# Reading an antibody interface on a bacterial thioesterase

One arginine on a strand of this target is held from two sides: the antibody's heavy chain packs against it, while an aspartate from the light chain pairs with its charge. Around it lie an acidic residue, several leucines and a loop with exposed backbone, so the site asks for different chemistry in different places.

The target is a thioesterase from bacteria, and the sequence below may be one domain of it. The binder is an antibody Fv, made of a VH and a VL domain. Everything said here about structure and binding comes from computation, and none of it has been measured.

Target sequence: MNSSPTTMPFQAYEAVVSDDWIDLNDHLNARYYGDLIYQAHELLSVRLGFDQAYVDATQHSKVVAESHLRYEREIRRGARIGVRSWLLAVDDKRLHFAHELLDLTGGFRAAFAEQLDLHVDLTARRVAPMPVALRDRLAALAETGRVAAGAAALPVGGAVRGVTI

Starting antibody, VH and VL: VH: EVQLVESGGGLVQPGKSLKLSCEASGFTSSNPVDHWVRQAPGRGLESVAYIRYDGSSQKYADAVKGRFTVSRDNAKNLLFLQMNILKSEDTAMYYCARFTLDGVYWGQGTMVTVSS VL: DIQMTQSPSSLPASLGDRVTINCQASQDVSIFLNWYQQKPGKAPKLLIYYAYILVDGVPSRFSGSGSGRDSSFTISSLESEDIGSYYCQQHKNDQATFGPGTKLEIK

Backbone model:
């Protein structure tokens, strides 16, 4: 249990490229770029409150609706990697994220992603608004995420159907 | 709370050897790169050696190549710098520094003085 | 090897001034650049990492900008506790190279 405030960028996922992840070109297989980003996205989702306890209590969840992944550079065998993540915008039903996959060994960004998630009612099987307290807390966090993303000069915009502020 | 603590510094004559240790504690899970960074009195900072978290790769500054060896014992959370054939130019405060995704962590340093 | 330079080497300034220190790398280091403050007799203190990210607890008057080969560090309004030496440091390829430092002093 972590009682510290969530900060942006969120930086909890590190890994080392496994030999099992290498493709025929002796680089990280393209499928794993998304998998590494997804690992970080799941850690952030849990940190934001979208965990099993939330599902059990509300019968609501958050699901991916759109993603856009830009492959920028190859990652070599054995590279240390890390993912930085931002919550950028929230409205009553939608959450907009950005993610950077960094090659920490080589010292570069290897991939950049934007992602749109939707809040859903699992019983009704449709998009549904978040509880107001959750939505307000996440909107405040997204404000800090936008400031941090601007400071980092992230190439955010237009890749997914964004949340209008 | 994460912490790095250096030890093993002291006064030593030119040509002799000294081994520095750095004990890491409070780090949970990481694939860091660890550096030995030195600072001669009144001078800037210089990384003299680094080692990957698994010991698979090491590198040295030109000034210490062939004389210094960096190593680690992950079971004991220890990083080492073996310094052989010490010269007066090696007189400095020696820090261990751990590079992670969420920052760089420093010990408080251990002083090495090489003097006749 | 990547070489780092800093300018200026010495920076006299008055309280309340906006202070900027520049750092140049001989090769592209992307965002893999850190800024440190060092007080006499103390270990370096990380202020900014990955060019832009302010360490928790560091005052918001500190900021970093730039990437690639040219980066800068800014104190928006100098306070007396900000006196000390400042270093940039690249960490591309699991290496670390420090700039020569900037001594910030009260004018």
């Amino acid at each position: 249990m972590n009682s510290s405030p969530t900060t942006m960028p969120f930086q909890a996922y590190e890994a080392v490229v496994s030999d099992d992840w290498i493709d025929l070109n002796d680089h990280l297989n393209a499928r794993y770029y998304g998998d590494l980003i997804y690992q970080a996205h799941e850690l952030l989702s849990v940190r934001l409150g979208f965990d099993q306890a939330y599902v059990d209590a509300t019968q609501h969840s958050k699901v991916v609706a759109e993603s856009h992944l830009r492959y920028e550079r190859e990652i070599r065998r054995g590279a240390r990697i890390g993912v930085r993540s931002w919550l950028l915008a929230v409205d009553d039903k939608r959450l907009h994220f950005a993610h950077e996959l960094l090659d920490l060994t080589g010292g570069f960004r290897a991939a950049f992603a934007e992602q749109l998630d939707l809040h859903v009612d699992l019983t009704a099987r449709r998009v549904a608004p978040m509880p107001v307290a959750l939505r307000d807390r996440l909107a405040a966090l997204a404000e800090t995420g936008r400031v941090a993303a601007g400071a980092a000069a992230l190439p955010v915009g237009g890749a997914v159907r964004g949340v209008t502020i | 709370e994460v912490q790095l603590v250096e030890s093993g510094g002291g006064l030593v004559q030119p040509g002799k050897s000294l081994k520095l240790s750095c004990e890491a504690s409070g780090f949970t899970s990481s694939n860091p790169v660890d550096h030995w960074v030195r600072q001669a009195p009144g001078r800037g900072l210089e990384s003299v050696a680094y080692i990957r978290y698994d010991g698979s790769s090491q590198k040295y500054a030109d000034a210490v190549k062939g004389r210094f060896t960096v190593s680690r014992d992950n079971a004991k959370n220890l990083l080492f710098l073996q310094m052989n054939i010490l010269k007066s130019e090696d007189t400095a405060m020696y820090y261990c520094a751990r590079f992670t995704l969420d920052g760089v962590y420093w010990g408080q340093g251990t002083m090495v003085t090489v003097s006749s | 090897d990547i070489q780092m330079t800093q300018s200026p080497s010495s920076l006299p300034a008055s309280l309340g001034d906006r202070v900027t220190i520049n750092c140049q790398a001989s090769q592209d280091v992307s965002i893999f650049l850190n800024w440190y403050q060092q007080k006499p007799g103390k270990a370096p203190k990380l202020l900014i990492y990955y060019a832009y990210i302010l360490v928790d607890g560091v005052p918001s008057r500190f900021s970093g900008s730039g990437s690639g080969r040219d980066s800068s560090f800014t104190i928006s309004s100098l306070e007396s506790e900000d006196i000390g030496s400042y270093y940039c440091q690249q960490h591309k390829n699991d290496q670390a190279t420090f700039g020569p430092g900037t001594k910030l002093e009260i004018k």

Residues are counted sequentially along each chain, not by an antibody numbering scheme. The arginine is target Arg80, and its light-chain partner is VL Asp94. In the starting model, VH Leu101 packs near target Glu14, VL Phe32 and Tyr50 cover target Leu104, and VL Tyr52 rests on target Ala151 and Ala152. Each trial below is compared with the parent sequence, meaning the best design so far.

## Trial 1: VH D102N / VL Y50F

The predicted effect is positive, and this pair becomes the parent sequence. VH Asp102, in CDR-H3, makes only slight contact with target Gln11 and Glu14. As Asn102 it hydrogen-bonds to both the side chain and the backbone of Gln11. VL residue 50, in CDR-L2, packs on target Arg84, Leu102 and Leu104 as either Tyr or Phe. A plausible reason for the gain is that asparagine offers polar groups without placing a negative charge near Glu14, though the two replacements are not separated.

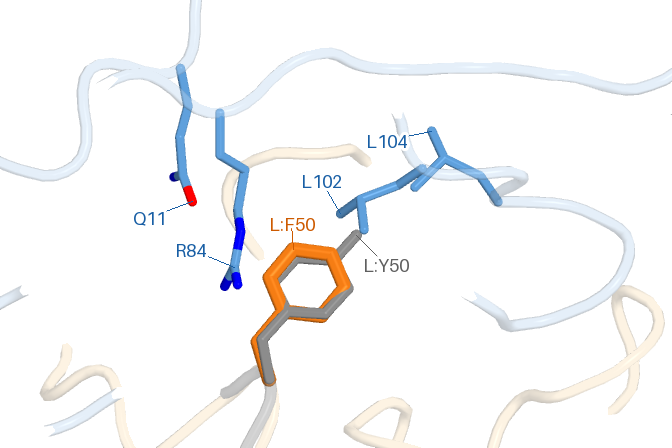
VL Y50F beside target Gln11, Arg84, Leu102 and Leu104, with the old side chain in gray, the new one in orange and the target in blue. Here and below, any dashes link polar atoms that lie close in one sampled model; the description keeps to bonds found in a majority of the models.

## Trial 2: VL S30G / VL F50N / VL N93K

This triple is predicted to impair binding severely, so the parent sequence stands. The model no longer places the interface with confidence, and the new contacts cannot be read. In the parent, VL Phe50 packs on target Arg84, Leu102 and Leu104, VL Asn93 in CDR-L3 shares a backbone hydrogen bond with target Thr105, and VL Ser30 in CDR-L1 makes only light contact. Asparagine is probably a poor substitute for Phe50, being small and polar where the leucines favor a greasy ring. The share of each replacement is unknown.

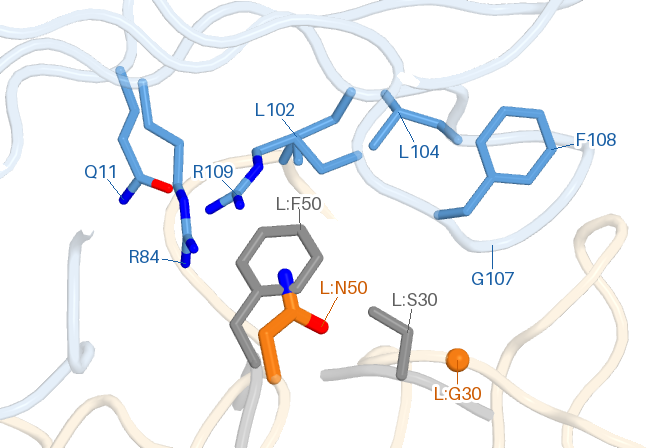
VL F50N and S30G, drawn with target residues including Arg84, Leu102, Leu104 and Phe108.

## Trial 3: VH N102I / VL F32M / VL F50Y

Computed binding goes down by a wide margin, and the parent sequence is kept. Again there is no reliable pose for the variant. What is at stake is clear from the parent: VH Asn102 hydrogen-bonds to target Gln11, and VL Phe32, in CDR-L1, packs on target Leu102, Leu104, Gly107 and Phe108. Isoleucine has no polar side-chain group to replace the bonds to Gln11, which may contribute. VL Tyr50 was already present in the starting design, but its effect here is not isolated.

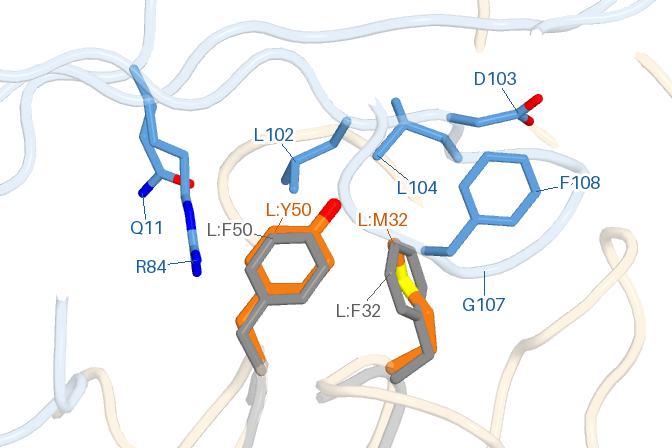
VL F32M and F50Y near target Arg84, Leu102, Leu104, Gly107 and Phe108.

## Trial 4: VH N102T / VL Y52D

The pair is far inferior to the parent sequence by the score and is not carried forward. VL Tyr52, in CDR-L2, packs on target Ala151 and Ala152 and hydrogen-bonds to target Arg84, while VH Asn102 holds Gln11. Neither new side chain has a trustworthy position in the model. Aspartate could in principle attract Arg84, but it gives up the aromatic surface over the two alanines, a likely cost. Threonine at VH 102 may matter as well.

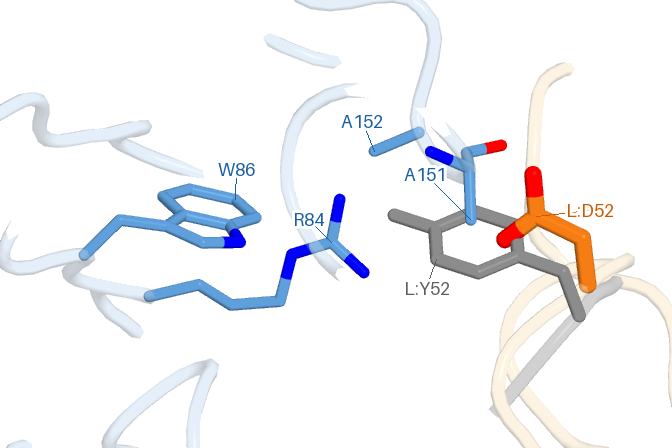
VL Y52D laid onto the parent's pose, with target Arg84, Trp86, Ala151 and Ala152.

## Trial 5: VH R52S / VH Y53V / VL F32M

Binding is predicted to be much weaker, and the parent sequence remains in place. The two heavy-chain positions are in CDR-H2: the VH Arg52 side chain hydrogen-bonds to the backbone of target Gly78, and VH Tyr53 packs on target Val16. VL Phe32 supplies its aromatic packing from the other chain. All three replacements shorten a side chain or remove a ring, so lost reach and surface are a reasonable suspicion. With the pose uncertain, nothing finer can be said.

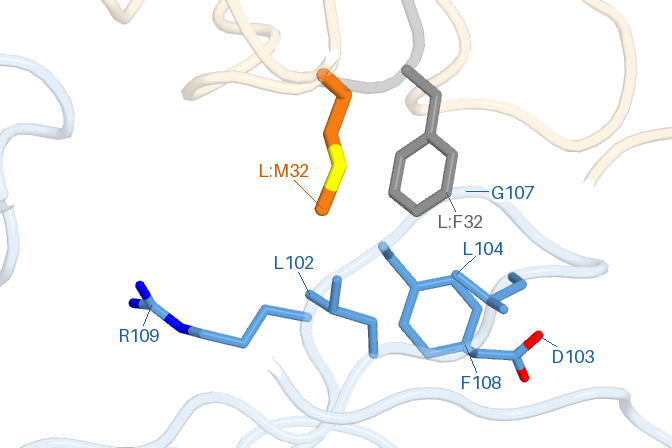
VL F32M with target residues including Leu102, Leu104, Gly107 and Phe108.

## Trial 6: VH S29P / VH S30T / VL I31F

This set is superior by the score and becomes the new parent sequence. In CDR-H1, VH Ser29 hydrogen-bonds to target Glu14 beforehand; Pro29 makes no steady contact, but the neighboring Thr30 now bonds to Glu14 instead. In CDR-L1, VL Ile31 only grazes target Arg84 and Leu102, whereas Phe31 packs on both. The larger aromatic surface may account for part of the gain, but the three replacements were tried only together.

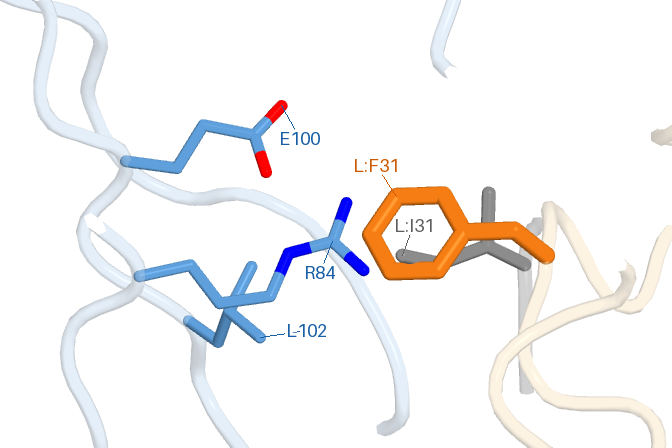
VL I31F beside target Arg84, Glu100 and Leu102.

## Trial 7: VH Y53I / VL F32Y

The predicted effect is strongly negative, leaving the parent sequence unchanged. VH Tyr53 now packs on target Val16 and Arg80, and VL Phe32 on Leu104, Gly107 and Phe108. The model gives no dependable view of what Ile53 and Tyr32 do. Tyrosine keeps the ring at VL 32 but adds a hydroxyl in largely nonpolar surroundings, which may be unwelcome; losing the ring at VH 53 is an equally open explanation.

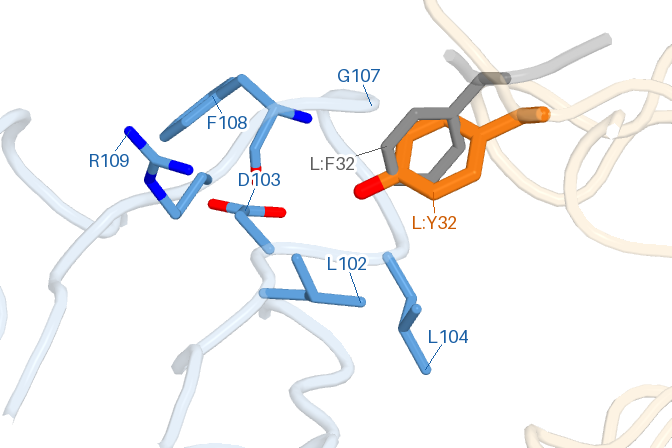
VL F32Y near target Leu102, Leu104, Gly107 and Phe108.

## Trial 8: VH R52K / VH L101F / VL F50Y

Computed binding goes down, and the trio is set aside. This time the contacts can be followed. VH Phe101, in CDR-H3, touches more of the target than Leu101 did, adding Tyr13, Val83 and Arg84. Against that, VH Lys52 loses the bond to the Gly78 backbone, VL Tyr50 makes only slight contact, and the bonds from VH Asn102 and VL Tyr49 to the Gln11 side chain disappear. The lost polar contacts may outweigh the extra packing.

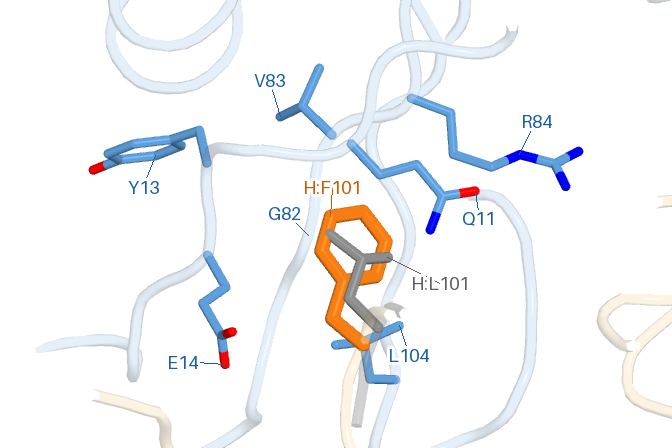
VH L101F among target residues including Gln11, Tyr13, Glu14, Val83 and Arg84.

## Trial 9: VL S30L / VL Y49A / VL Y52K

The set is predicted to bind far more weakly, and the parent sequence is retained. VL Tyr49, a framework residue, hydrogen-bonds to target Gln11; VL Tyr52 bonds to Arg84 and packs on Ala151 and Ala152. VL Ser30 does little, touching Gly107 lightly. The variant's own contacts are too uncertain to interpret. Two tyrosines are gone at once, and their lost aromatic surface probably hurts, though leucine at VL 30 cannot be cleared.

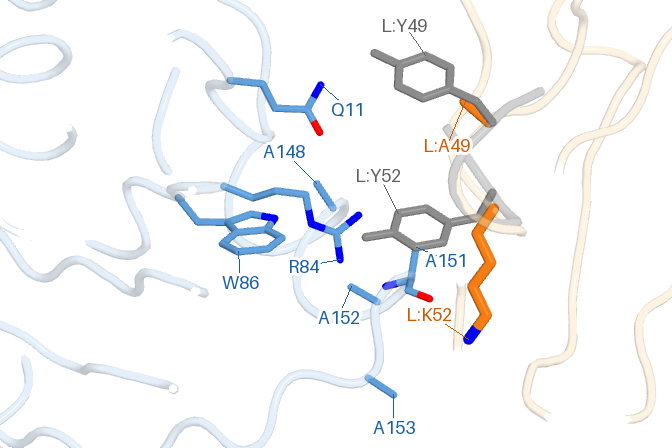
VL Y52K and Y49A laid onto the parent's pose, with target residues including Gln11, Arg84, Ala151 and Ala152.

## Trial 10: VL F31W / VL F32N / VL D94R

A large drop in predicted binding follows, so nothing is carried forward. VL Asp94, in CDR-L3, forms a salt bridge with target Arg80 and also shares a backbone hydrogen bond with Thr105. Arginine there would set positive charge against positive charge, a likely source of trouble. VL Asn32 also gives up the ring that packs on Leu104 and Phe108. Whether Trp31 would be tolerated alone cannot be judged, as the modelled pose is unreliable.

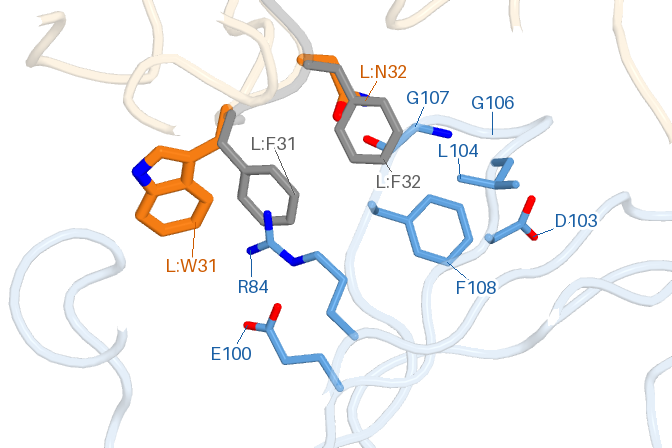
VL F32N and F31W laid onto the parent's pose, with target residues including Arg84, Leu104, Gly107 and Phe108.

## Trial 11: VH T30S / VH P32S

This pair is inferior by the score, and the parent sequence holds. Both positions lie in CDR-H1. VH Thr30 hydrogen-bonds to target Glu14, while Ser30 only brushes against it. VH Pro32 and its serine replacement both make slight contact. Elsewhere VH Arg52 gains a bond to Thr105, but VH Asn31 loses its backbone bond to Glu14 and VH Tyr53 its packing on Val16. Weaker engagement of Glu14 may explain the decline; since serine also has a hydroxyl, polarity alone does not.

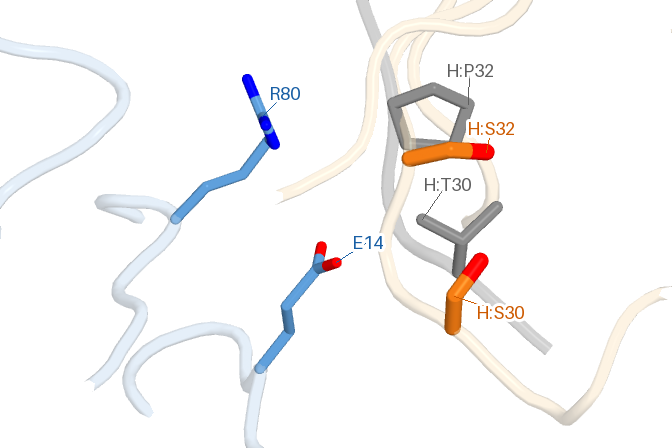
VH T30S and P32S beside target Glu14 and Arg80.

## Trial 12: VH T30S / VH N102D

The predicted effect is negative, and the pair is dropped. VH Ser30 again fails to keep the bond to target Glu14. VH Asp102 loses both bonds to Gln11 and makes only slight contact there. Two light-chain hydrogen bonds, to target Gly107 and Thr105, vanish too. Restoring a negative charge close to Glu14 may be unfavorable, but the contribution of each replacement remains unresolved.

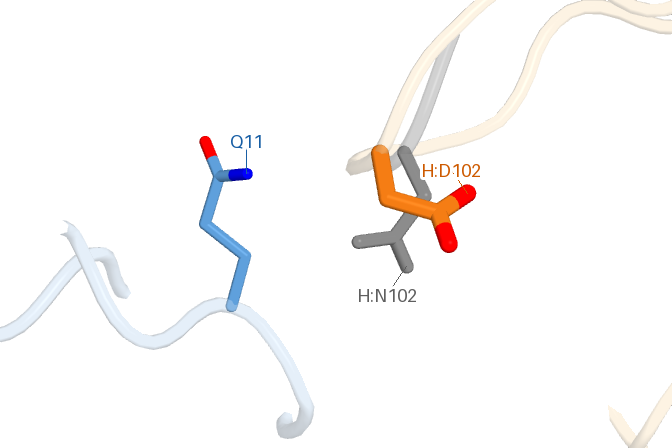
VH N102D beside target Gln11.

## Trial 13: VL I53L / VL D94G

Binding is predicted to be greatly impaired, and the parent sequence stays. VL Asp94 provides the salt bridge to target Arg80, and VL Ile53, in CDR-L2, packs on target Pro9. Glycine has no side chain to carry a charge, so losing that salt bridge is a likely factor. Leucine is a mild change in size and polarity, but with no confident placement its role stays open.

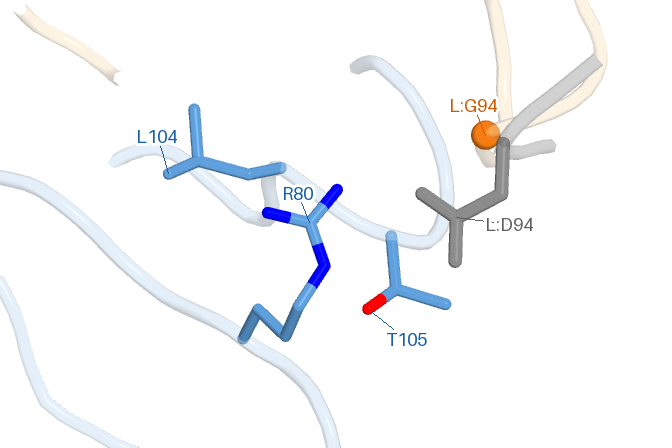
VL D94G laid onto the parent's pose, with target Arg80, Leu104 and Thr105.

## Trial 14: VL V29I / VL F50Y / VL I53T

The triple is predicted to bind more tightly and replaces the parent sequence. VL Thr53 still packs on target Pro9 and now hydrogen-bonds to Arg84, a fitting role for a small polar side chain beside a charged one. VL Tyr50 keeps the packing on Arg84 and Leu102 that Phe50 had. VL Ile29, in CDR-L1, only lightly touches Gly107. VH Asn102 loses its bond to the Gln11 side chain but keeps the one to its backbone. Credit cannot be divided among the three.

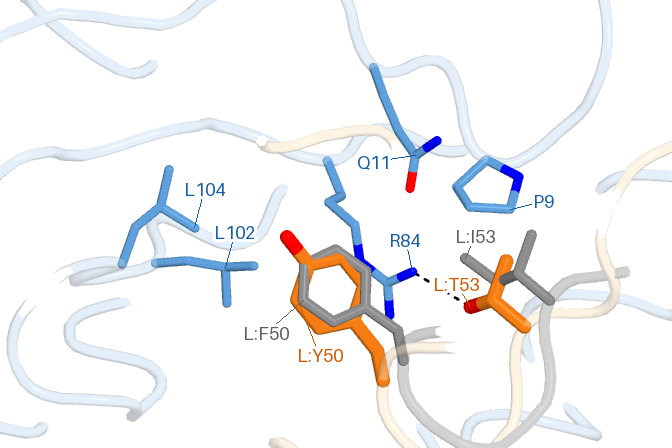
VL F50Y and I53T near target Pro9, Gln11, Arg84, Leu102 and Leu104.

## The best design

The design from trial 14 is the overall best, predicted to be far better than the start. It differs from the start by VH S29P / S30T / D102N and VL V29I / I31F / I53T; VL 50 has returned to tyrosine.

Final antibody, VH and VL: VH: EVQLVESGGGLVQPGKSLKLSCEASGFTPTNPVDHWVRQAPGRGLESVAYIRYDGSSQKYADAVKGRFTVSRDNAKNLLFLQMNILKSEDTAMYYCARFTLNGVYWGQGTMVTVSS VL: DIQMTQSPSSLPASLGDRVTINCQASQDISFFLNWYQQKPGKAPKLLIYYAYTLVDGVPSRFSGSGSGRDSSFTISSLESEDIGSYYCQQHKNDQATFGPGTKLEIK

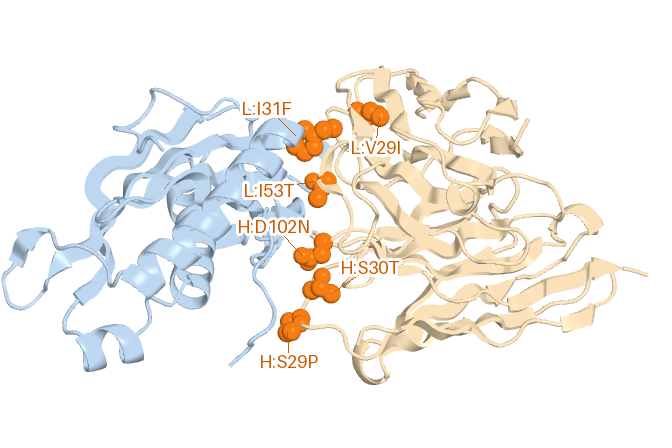
The whole final complex, with the target in pale blue, the binder in pale orange and the side chains that differ from the start as orange spheres.

## What this target wants from a binder

The predictions favor a negative charge facing target Arg80. VL Asp94 fills that role, and both sets that removed it fared far worse, although other replacements came along each time.

Over target Leu102, Leu104 and Phe108, they favor aromatic side chains. VL Phe32 looks valuable: Met, Tyr and Asn all appeared there in failing sets, never alone. VL 31 seems to suit Phe. At VL 50, Tyr and Phe both occur in improved designs, so neither is clearly preferred, while Asn appeared only in a poor set. VL Tyr52 is best kept for target Ala151 and Ala152, since both Asp and Lys came with large losses.

The polar edge needs neutral groups that can hydrogen-bond. VH Asn102 suits target Gln11, VH Thr30 suits Glu14, and VL Thr53 reaches Arg84 while still covering Pro9. In CDR-H2, the predictions favor keeping VH Arg52 for the Gly78 backbone and VH Tyr53 for Val16 and Arg80.

The things to avoid are positive charge opposite Arg80, extra negative charge near Glu14, and small or polar substitutes where rings cover the leucines. More contact is not enough in itself: VH Phe101 packed more widely than Leu101, yet its set was predicted to bind more weakly. Because every trial combined replacements, these are well-supported leanings at most, and single replacements would be needed to settle them.